# Designing a minibinder against an NTF2 family protein

The target is a nuclear transport factor 2 (NTF2) family protein from a Chloroflexota bacterium.

Target sequence: MPLTGDDRSEIIVLAGRYSQSLDLRDPDGWRSCFTDDAVMEMELQELWITGDALWGLASGVTDNDDDRVSRHQPSNFVIDGDGDEATMKSYCTVVTGGSRDNPFVEPARITFQGRYEDRLRRVDGAWKIAHRKIITDWIDSDINAEVTSAQSDSSVSEAAS

The site centers on a target strand running through E46, L47, W48 and I49. It offers backbone groups for hydrogen bonding and large hydrophobic side chains, with the acidic E41 and E43 nearby.

Starting binder, 63 residues: MRIVLPEPNAEAAREVLDILGLRGFSYLDSFEVNVEDEKLPAAEAALRKHGARYEVAPSRRRR

A model of the two together, with the target as the first chain:
Amino acid sequence: MPLTGDDRSEIIVLAGRYSQSLDLRDPDGWRSCFTDDAVMEMELQELWITGDALWGLASGVTDNDDDRVSRHQPSNFVIDGDGDEATMKSYCTVVTGGSRDNPFVEPARITFQGRYEDRLRRVDGAWKIAHRKIITDWIDSDINAEVTSAQSDSSVSEAAS
Amino acid sequence: MRIVLPEPNAEAAREVLDILGLRGFSYLDSFEVNVEDEKLPAAEAALRKHGARYEVAPSRRRR
């Protein structure tokens, strides 16, 4: 049972909903992207996020009044699958710049570059992420800003948050 | 070895992640993470200090 054109279209929309829900702090949209047993894996850090910790990543809370604007921009989708199971590979670039108060404050720059390796499942008629593996190629240490100090050379900001 | 912190505990999670050099993830309050043997005693001490329920399990396979 090969994937249909509608399946592929829905999976691409799912990738967009993930990015927009996170960037725009839409927790309901974010939660809808994942199966109940979903795992987000930070490959470099050997860290796995599930459950309430995962659901909370798109909360509206930020750490200051002049929140920087970030946009997760997925691309280069390779989608394979059969029946109710699929995989998706994609690139992700995060561009960060400006602030909600002033779009002229700083020029936009790339703050993360990496890729996703996903396992997807159709659940109750909707495609969802069962596992997202985030593979970091490069990350801006200034965005991780609290110098993790010399305590770790592997401390990075996750692309999804 | 892997630490499993299944219930939210922000203070324990922050200190464990700090010990592991993962301060960029300090907003997490629960997680699973592989831990180098040399760091495990300090990580467990931090978990106990903050009253966290946690498990230690074999390392998860990574690619």

The binder's second strand pairs with this target strand, backbone to backbone: binder E32 with target W48, and binder N34 with target E46. The preceding loop and the C-terminal tail add further contacts.

All structures and changes in binding described here come from computation, not experiment. Each mutant is compared with the parent sequence, meaning the best design up to that point.

## D29P

Binder D29, in the loop before the pairing strand, only grazes target A53. With proline here, the mutant comes out ahead in the prediction and becomes the parent sequence. P29 rests against A53. Its nonpolar ring probably suits the alanine methyl better than a carboxylate does, and it may also stiffen the loop.

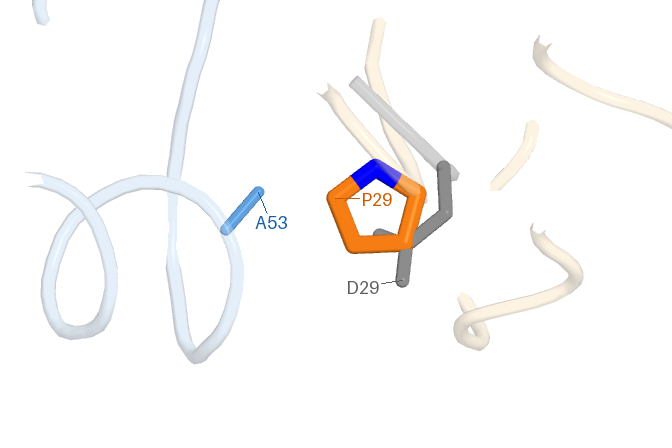
D29P beside target A53, with the old side chain in gray, the new one in orange and the target in blue. Each close-up shows one of several predicted models, with close polar atoms joined by dashes; only those that persist from model to model count as bonds in the text.

## L22S

Loop residue L22 of the binder lies against target Q45. Predicted affinity falls sharply with serine, so leucine stays. S22 still meets Q45, but the binder shifts, separating its Y27 from target L57 and its P29 from target A53. Leucine's bulk may help position the whole loop.

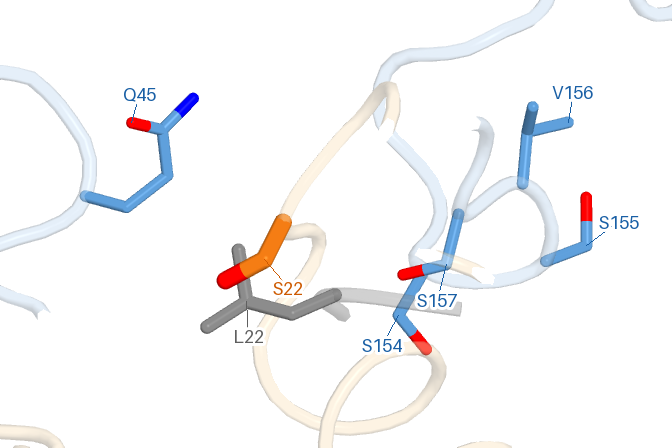
L22S with target Q45 and S154 through S157.

## R23Y/R63D

In the parent sequence, binder loop residue R23 brushes target A150, while the terminal R63 hardly reaches target E43 and K133. The calculation favors this pair, and both replacements are carried forward.

The binder repositions. Y23 has no lasting contact, whereas D63 lies against target H131 and hydrogen bonds through its backbone to target E41, despite their like charges. Binder R62 also gains a hydrogen bond to the target's E43 backbone. A better seated tail is a plausible explanation, though neither replacement is tested alone.

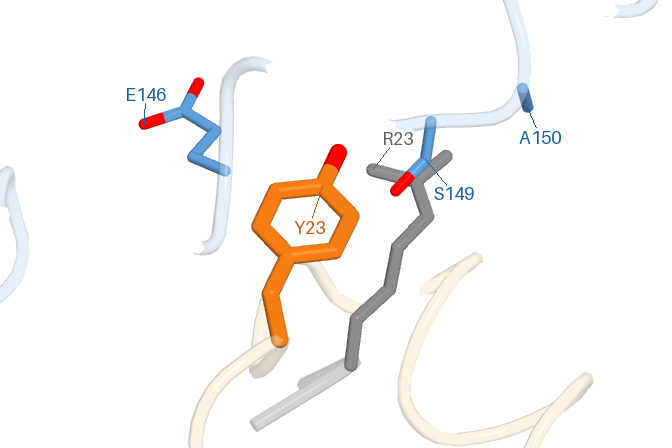
R23Y with target E146, S149 and A150.

## R60L

R60, in the binder's tail, leans on target W48. The leucine mutant comes out behind in the prediction and is dropped. L60 still touches W48, but binder D63 loses target E41 and H131. Hydrophobic contact with the tryptophan is apparently not enough to hold the end of the tail in place.

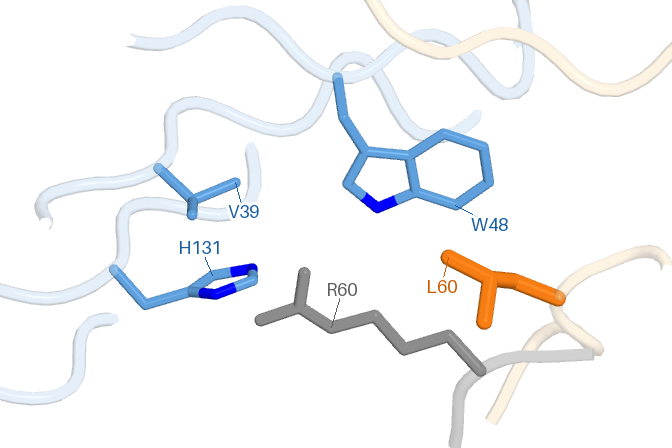
R60L with target V39, W48 and H131.

## F31Y/N34V

Both positions belong to the binder's pairing strand. F31 contacts target L47, while N34 touches target E46 and W48 and adds a side-chain hydrogen bond to its backbone pairing with E46. The calculation strongly disfavors the mutant, leaving the parent sequence unchanged.

No reliable binding arrangement emerges. Valine cannot make asparagine's side-chain bond, and tyrosine brings a hydroxyl to a hydrophobic contact, so either could be responsible.

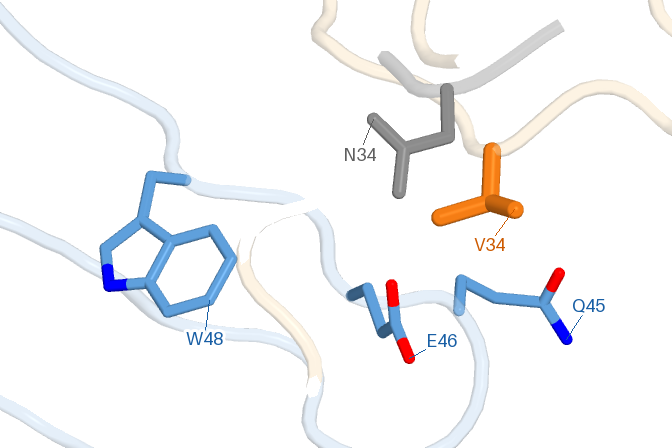
N34V with target Q45, E46 and W48.

## E32D

Binder E32 pairs with the backbone of target W48 and also packs against that residue. On shortening it to aspartate, predicted affinity falls, and glutamate is retained. D32 keeps both interactions, so the contacts do not explain the loss. Aspartate's lower preference for strands is one possibility.

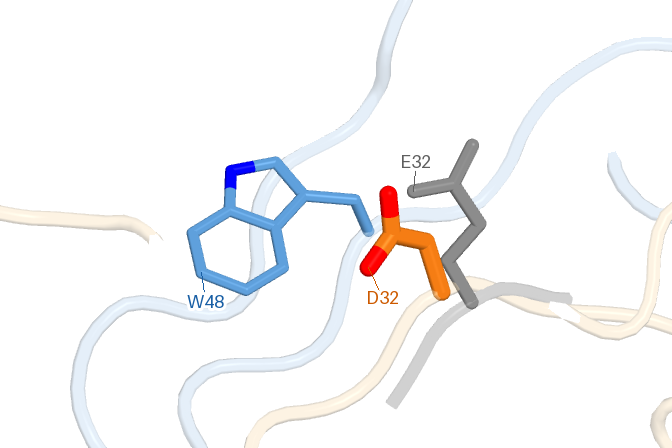
E32D beside target W48.

## R60Y

Tyrosine now replaces the binder's tail arginine next to target W48. This mutant is disfavored by the calculation and set aside. Y60 maintains the W48 contact, yet binder D63 comes away from target E41 and H131. As with leucine, the cost seems to arise farther along the tail.

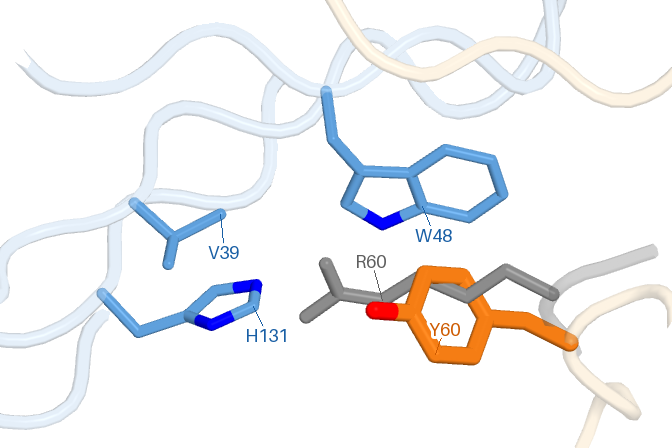
R60Y with target V39, W48 and H131.

## L17W

L17, in the binder's first helix, makes only marginal contact with target L47. Tryptophan comes out far behind in the prediction and is not kept. W17 does settle against L47, but binder P29 loses target A53. The large ring may disturb the neighboring loop, which would show how a new contact can cost more than it brings.

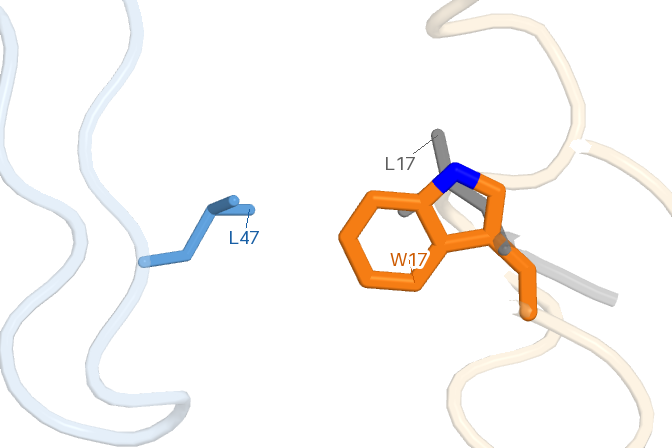
L17W beside target L47.

## L22M/E32Q/V33F

Binder loop residue L22 touches target Q45. On the binder's strand, E32 pairs with target W48 and V33 meets target L47. Predicted affinity falls steeply for the triple mutant, so the parent sequence stands.

The binder cannot be placed with confidence. Phenylalanine might crowd the paired strands, but its effect cannot be separated from those of the other replacements.

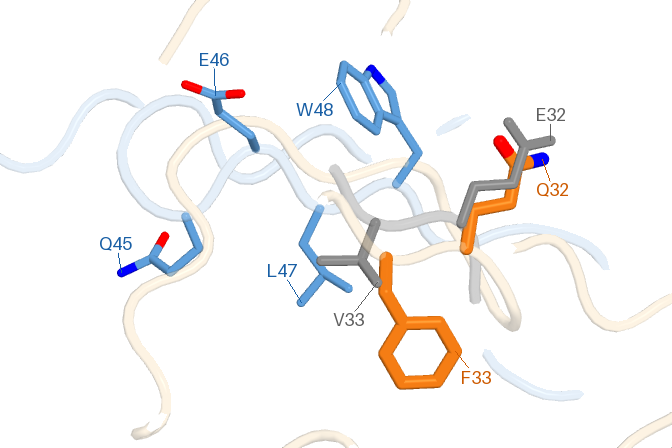
E32Q and V33F laid onto the parent's pose, with target Q45, E46, L47 and W48.

## E32R/N34D/D63I

Binder E32 and N34 pair with target W48 and E46, and the tail's D63 contacts target E41 and H131. Together, these replacements are heavily disfavored by the calculation, and none is retained.

The modelled complex is too uncertain to show new contacts. D34 would put a negative charge beside target E46, a plausible penalty, although the other changes may matter as well.

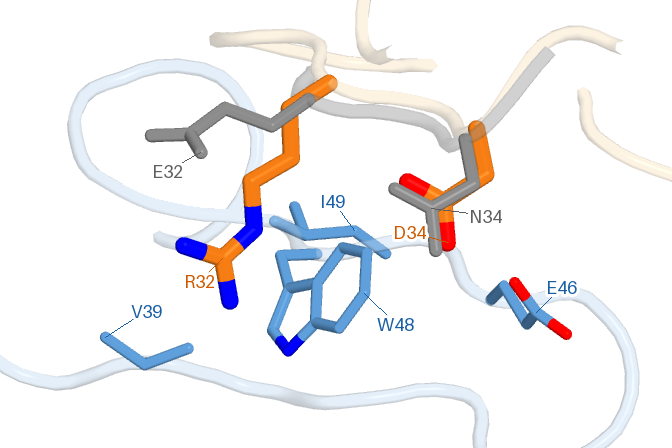
E32R and N34D superimposed on the parent's pose, with target V39, E46, W48 and I49.

## L22A/F31H/R62K

Binder L22 and F31 rest on target Q45 and L47, respectively. In the tail, R62 forms salt bridges with target E43 and E46 and hydrogen bonds to the E43 backbone. The prediction puts this mutant far behind, and it is discarded.

It has no dependable pose. Lysine preserves the charge, but lost hydrophobic packing at 22 and 31, or the missing guanidinium group, could each contribute.

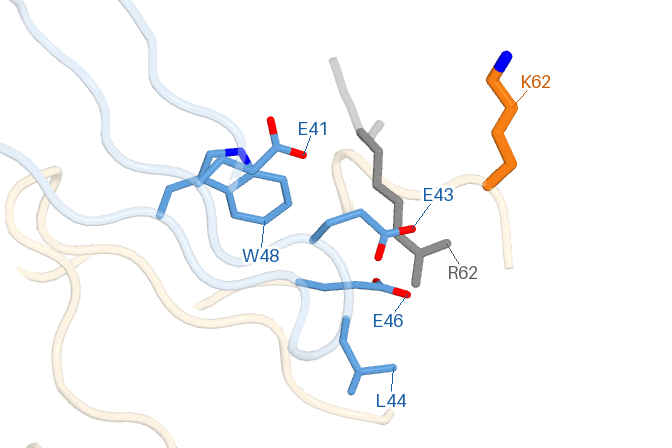
R62K laid onto the parent's pose, with target E41, E43, L44, E46 and W48.

## F31I/R60G/R62Q

These replacements affect binder F31, beside target L47, and the tail arginines that contact target W48, E43 and E46. Predicted affinity falls, and the parent sequence is kept.

In a shifted pose, I31 still meets L47, G60 only skims W48 and Q62 finds no steady partner. Binder D63 loses its contacts too. Binder R2 and R61 now reach W48, with R61 also touching target V39, but this apparently fails to compensate.

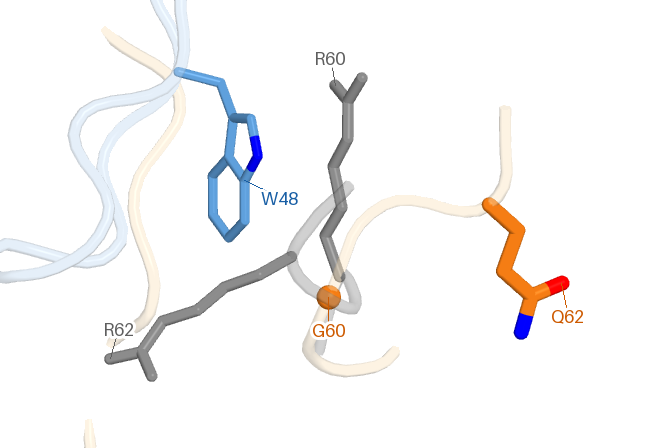
R62Q and R60G near target W48, with the old binder laid onto the new pose.

## F31V/R62Y

Binder F31 supplies strand packing against target L47, and R62 ties the tail to target E43 and E46. This combination comes out far behind in the prediction and goes no further.

The binder moves, with V31 remaining on L47. Y62 has no stable contact, and binder D63 leaves target E41 and H131. A released tail and a smaller strand side chain probably share the blame.

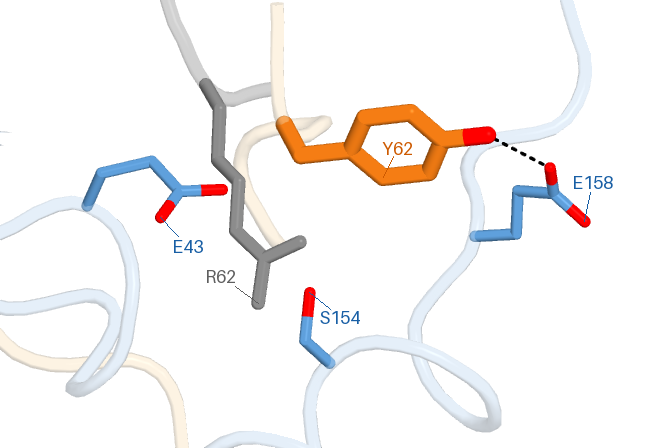
R62Y with target E43, S154 and E158, the old binder superimposed on the new pose.

## R60W

Here tryptophan takes the place of binder R60, against target W48. The calculation disfavors it, so arginine remains. W60 touches W48, but binder R62 loses its packing and backbone-directed hydrogen bond with target E43, and D63 loses its bond to target E41. Arginine seems to position the tail better than leucine or either aromatic residue.

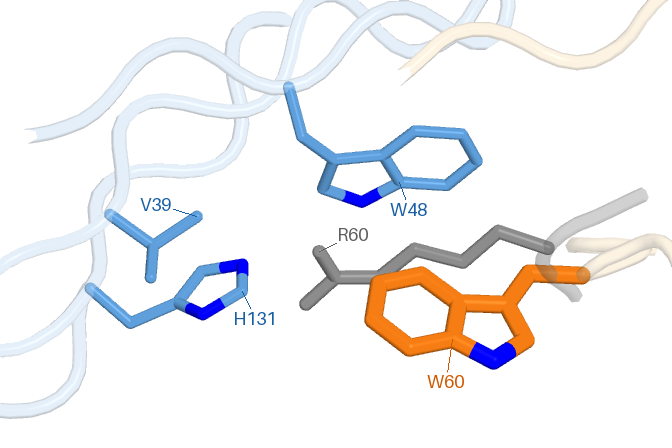
R60W with target V39, W48 and H131.

## E32W

Binder E32 sits in the pairing strand, directly opposite target W48. With tryptophan, predicted affinity falls a long way, and the replacement is rejected. No trustworthy pose is available to explain why, though a bulky ring might obstruct strand pairing. Since the shorter aspartate also loses ground, glutamate's length and flexibility may suit this position.

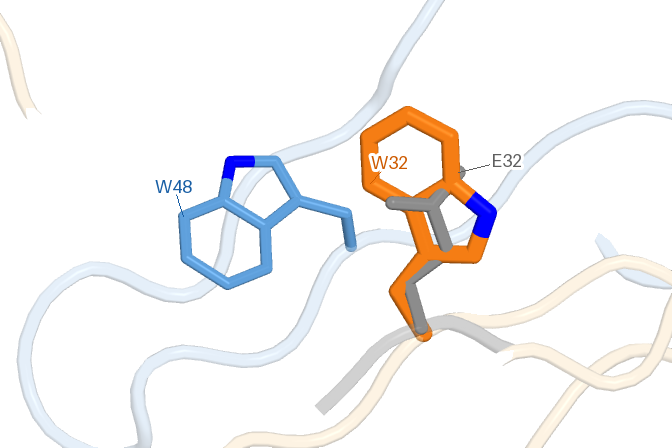
E32W laid onto the parent's pose beside target W48.

## R60A/R62W

In the binder's tail, R60 contacts target W48 and R62 bridges to target E43 and E46. The double mutant comes out behind in the prediction and is not adopted.

A60 still touches W48, and W62 spreads across target E41, W48 and H131. However, the salt bridges disappear along with the contacts of binder D63, and the added aromatic packing seems insufficient to replace them.

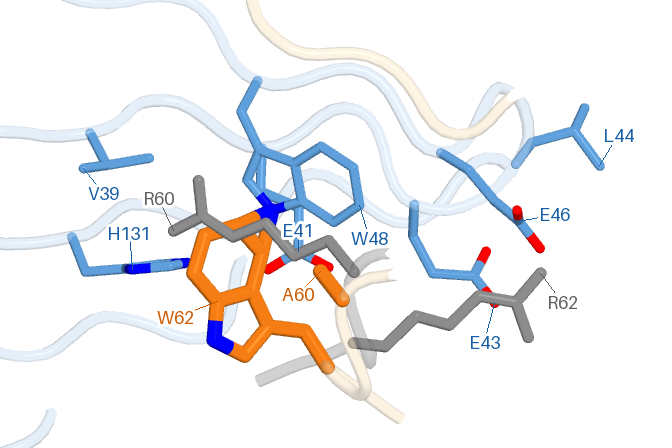
R62W and R60A with target residues including E41, E43, E46, W48 and H131.

## Y23R/S30N/R62H

In the binder's loop, Y23 has no consistent partner and S30 lightly brushes target T50 and A53. The tail's R62 holds its salt bridges to target E43 and E46. Predicted affinity rises, and this mutant becomes the parent sequence.

The restored R23 meets target E146. N30 lies against A53 and hydrogen bonds to the backbones of T50 and A53. H62 gives up the salt bridges but stays against E43 and E46 while hydrogen bonding to target E41. Binder P8 also gains contact with target D52. Asparagine's longer reach and histidine's polar ring may both help, but the gain belongs to the three replacements together.

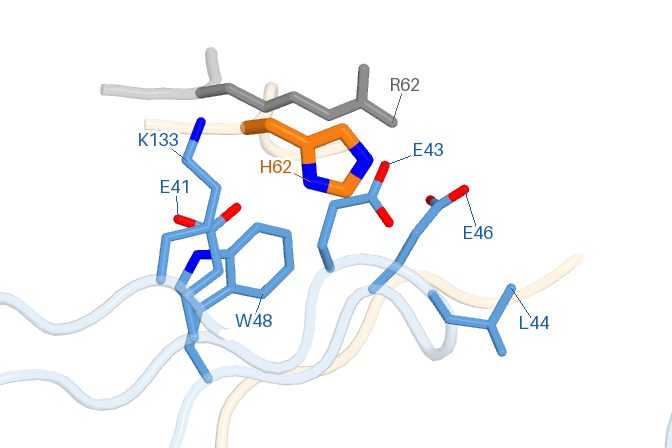
R62H with target residues including E41, E43, E46 and W48.

## L28Y/E32D

Binder loop residue L28 nestles against target I49 and A53, while E32 pairs with target W48. The calculation strongly disfavors this mutant, and neither replacement is kept.

Its placement on the target is uncertain. E32D alone carries a more moderate penalty in an earlier parent sequence, which suggests, without proving, that the larger, more polar tyrosine fits poorly at 28.

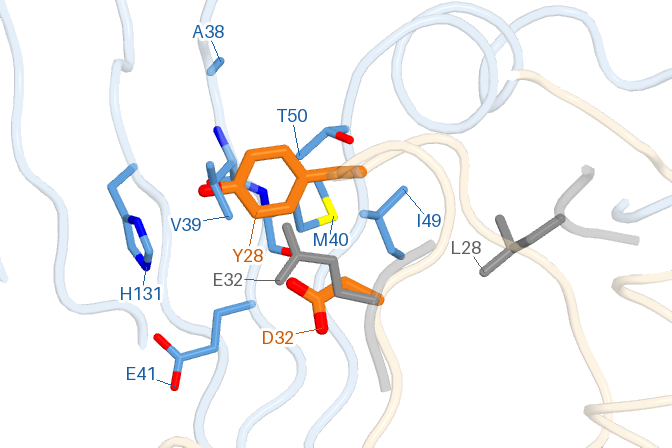
L28Y and E32D laid onto the parent's pose, with target residues including V39, E41, I49 and T50.

## The resulting design

The best design overall is the one produced by Y23R/S30N/R62H. It differs from the start by D29P/S30N/R62H/R63D, since position 23 returns to arginine. It comes out far ahead of the starting binder in the prediction, and its interface is modelled with confidence.

Final sequence: MRIVLPEPNAEAAREVLDILGLRGFSYLPNFEVNVEDEKLPAAEAALRKHGARYEVAPSRRHD

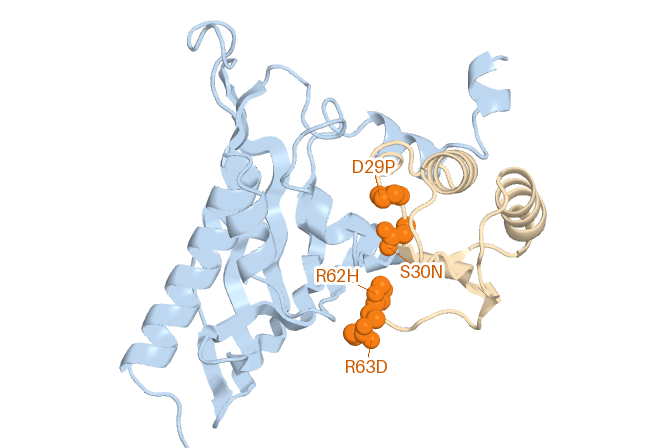
The final complex, with the target in pale blue, the binder in pale orange and side chains that differ from the start as orange spheres.

## What this target wants from a binder

The predictions favor a binder strand paired with target E46 through W48. Binder E32 and N34 provide the backbone pairing, with the N34 amide also bonding to E46, while the hydrophobic F31 and V33 cover target L47. Aspartate and tryptophan are each disfavored at 32, as is every tested combination that alters this strand.

In the preceding loop, the favored design sets binder L22 against target Q45, F25 against target M42, Q45 and L47, Y27 against target L57, and L28 against target I49 and A53. Proline at 29 suits A53, and an amide at 30 can reach the nearby target backbone. The calculations argue against shrinking L22 to serine or enlarging the helix residue L17 to tryptophan.

In the tail, they favor arginine at 60 against target W48, a hydrogen bond donor such as histidine or arginine at 62 among the target's glutamates, and a terminal D63 seated at target E41 and H131. Hydrophobic replacements at 60 are best avoided: they preserve the local contact, but loosen the end of the tail and lower predicted affinity.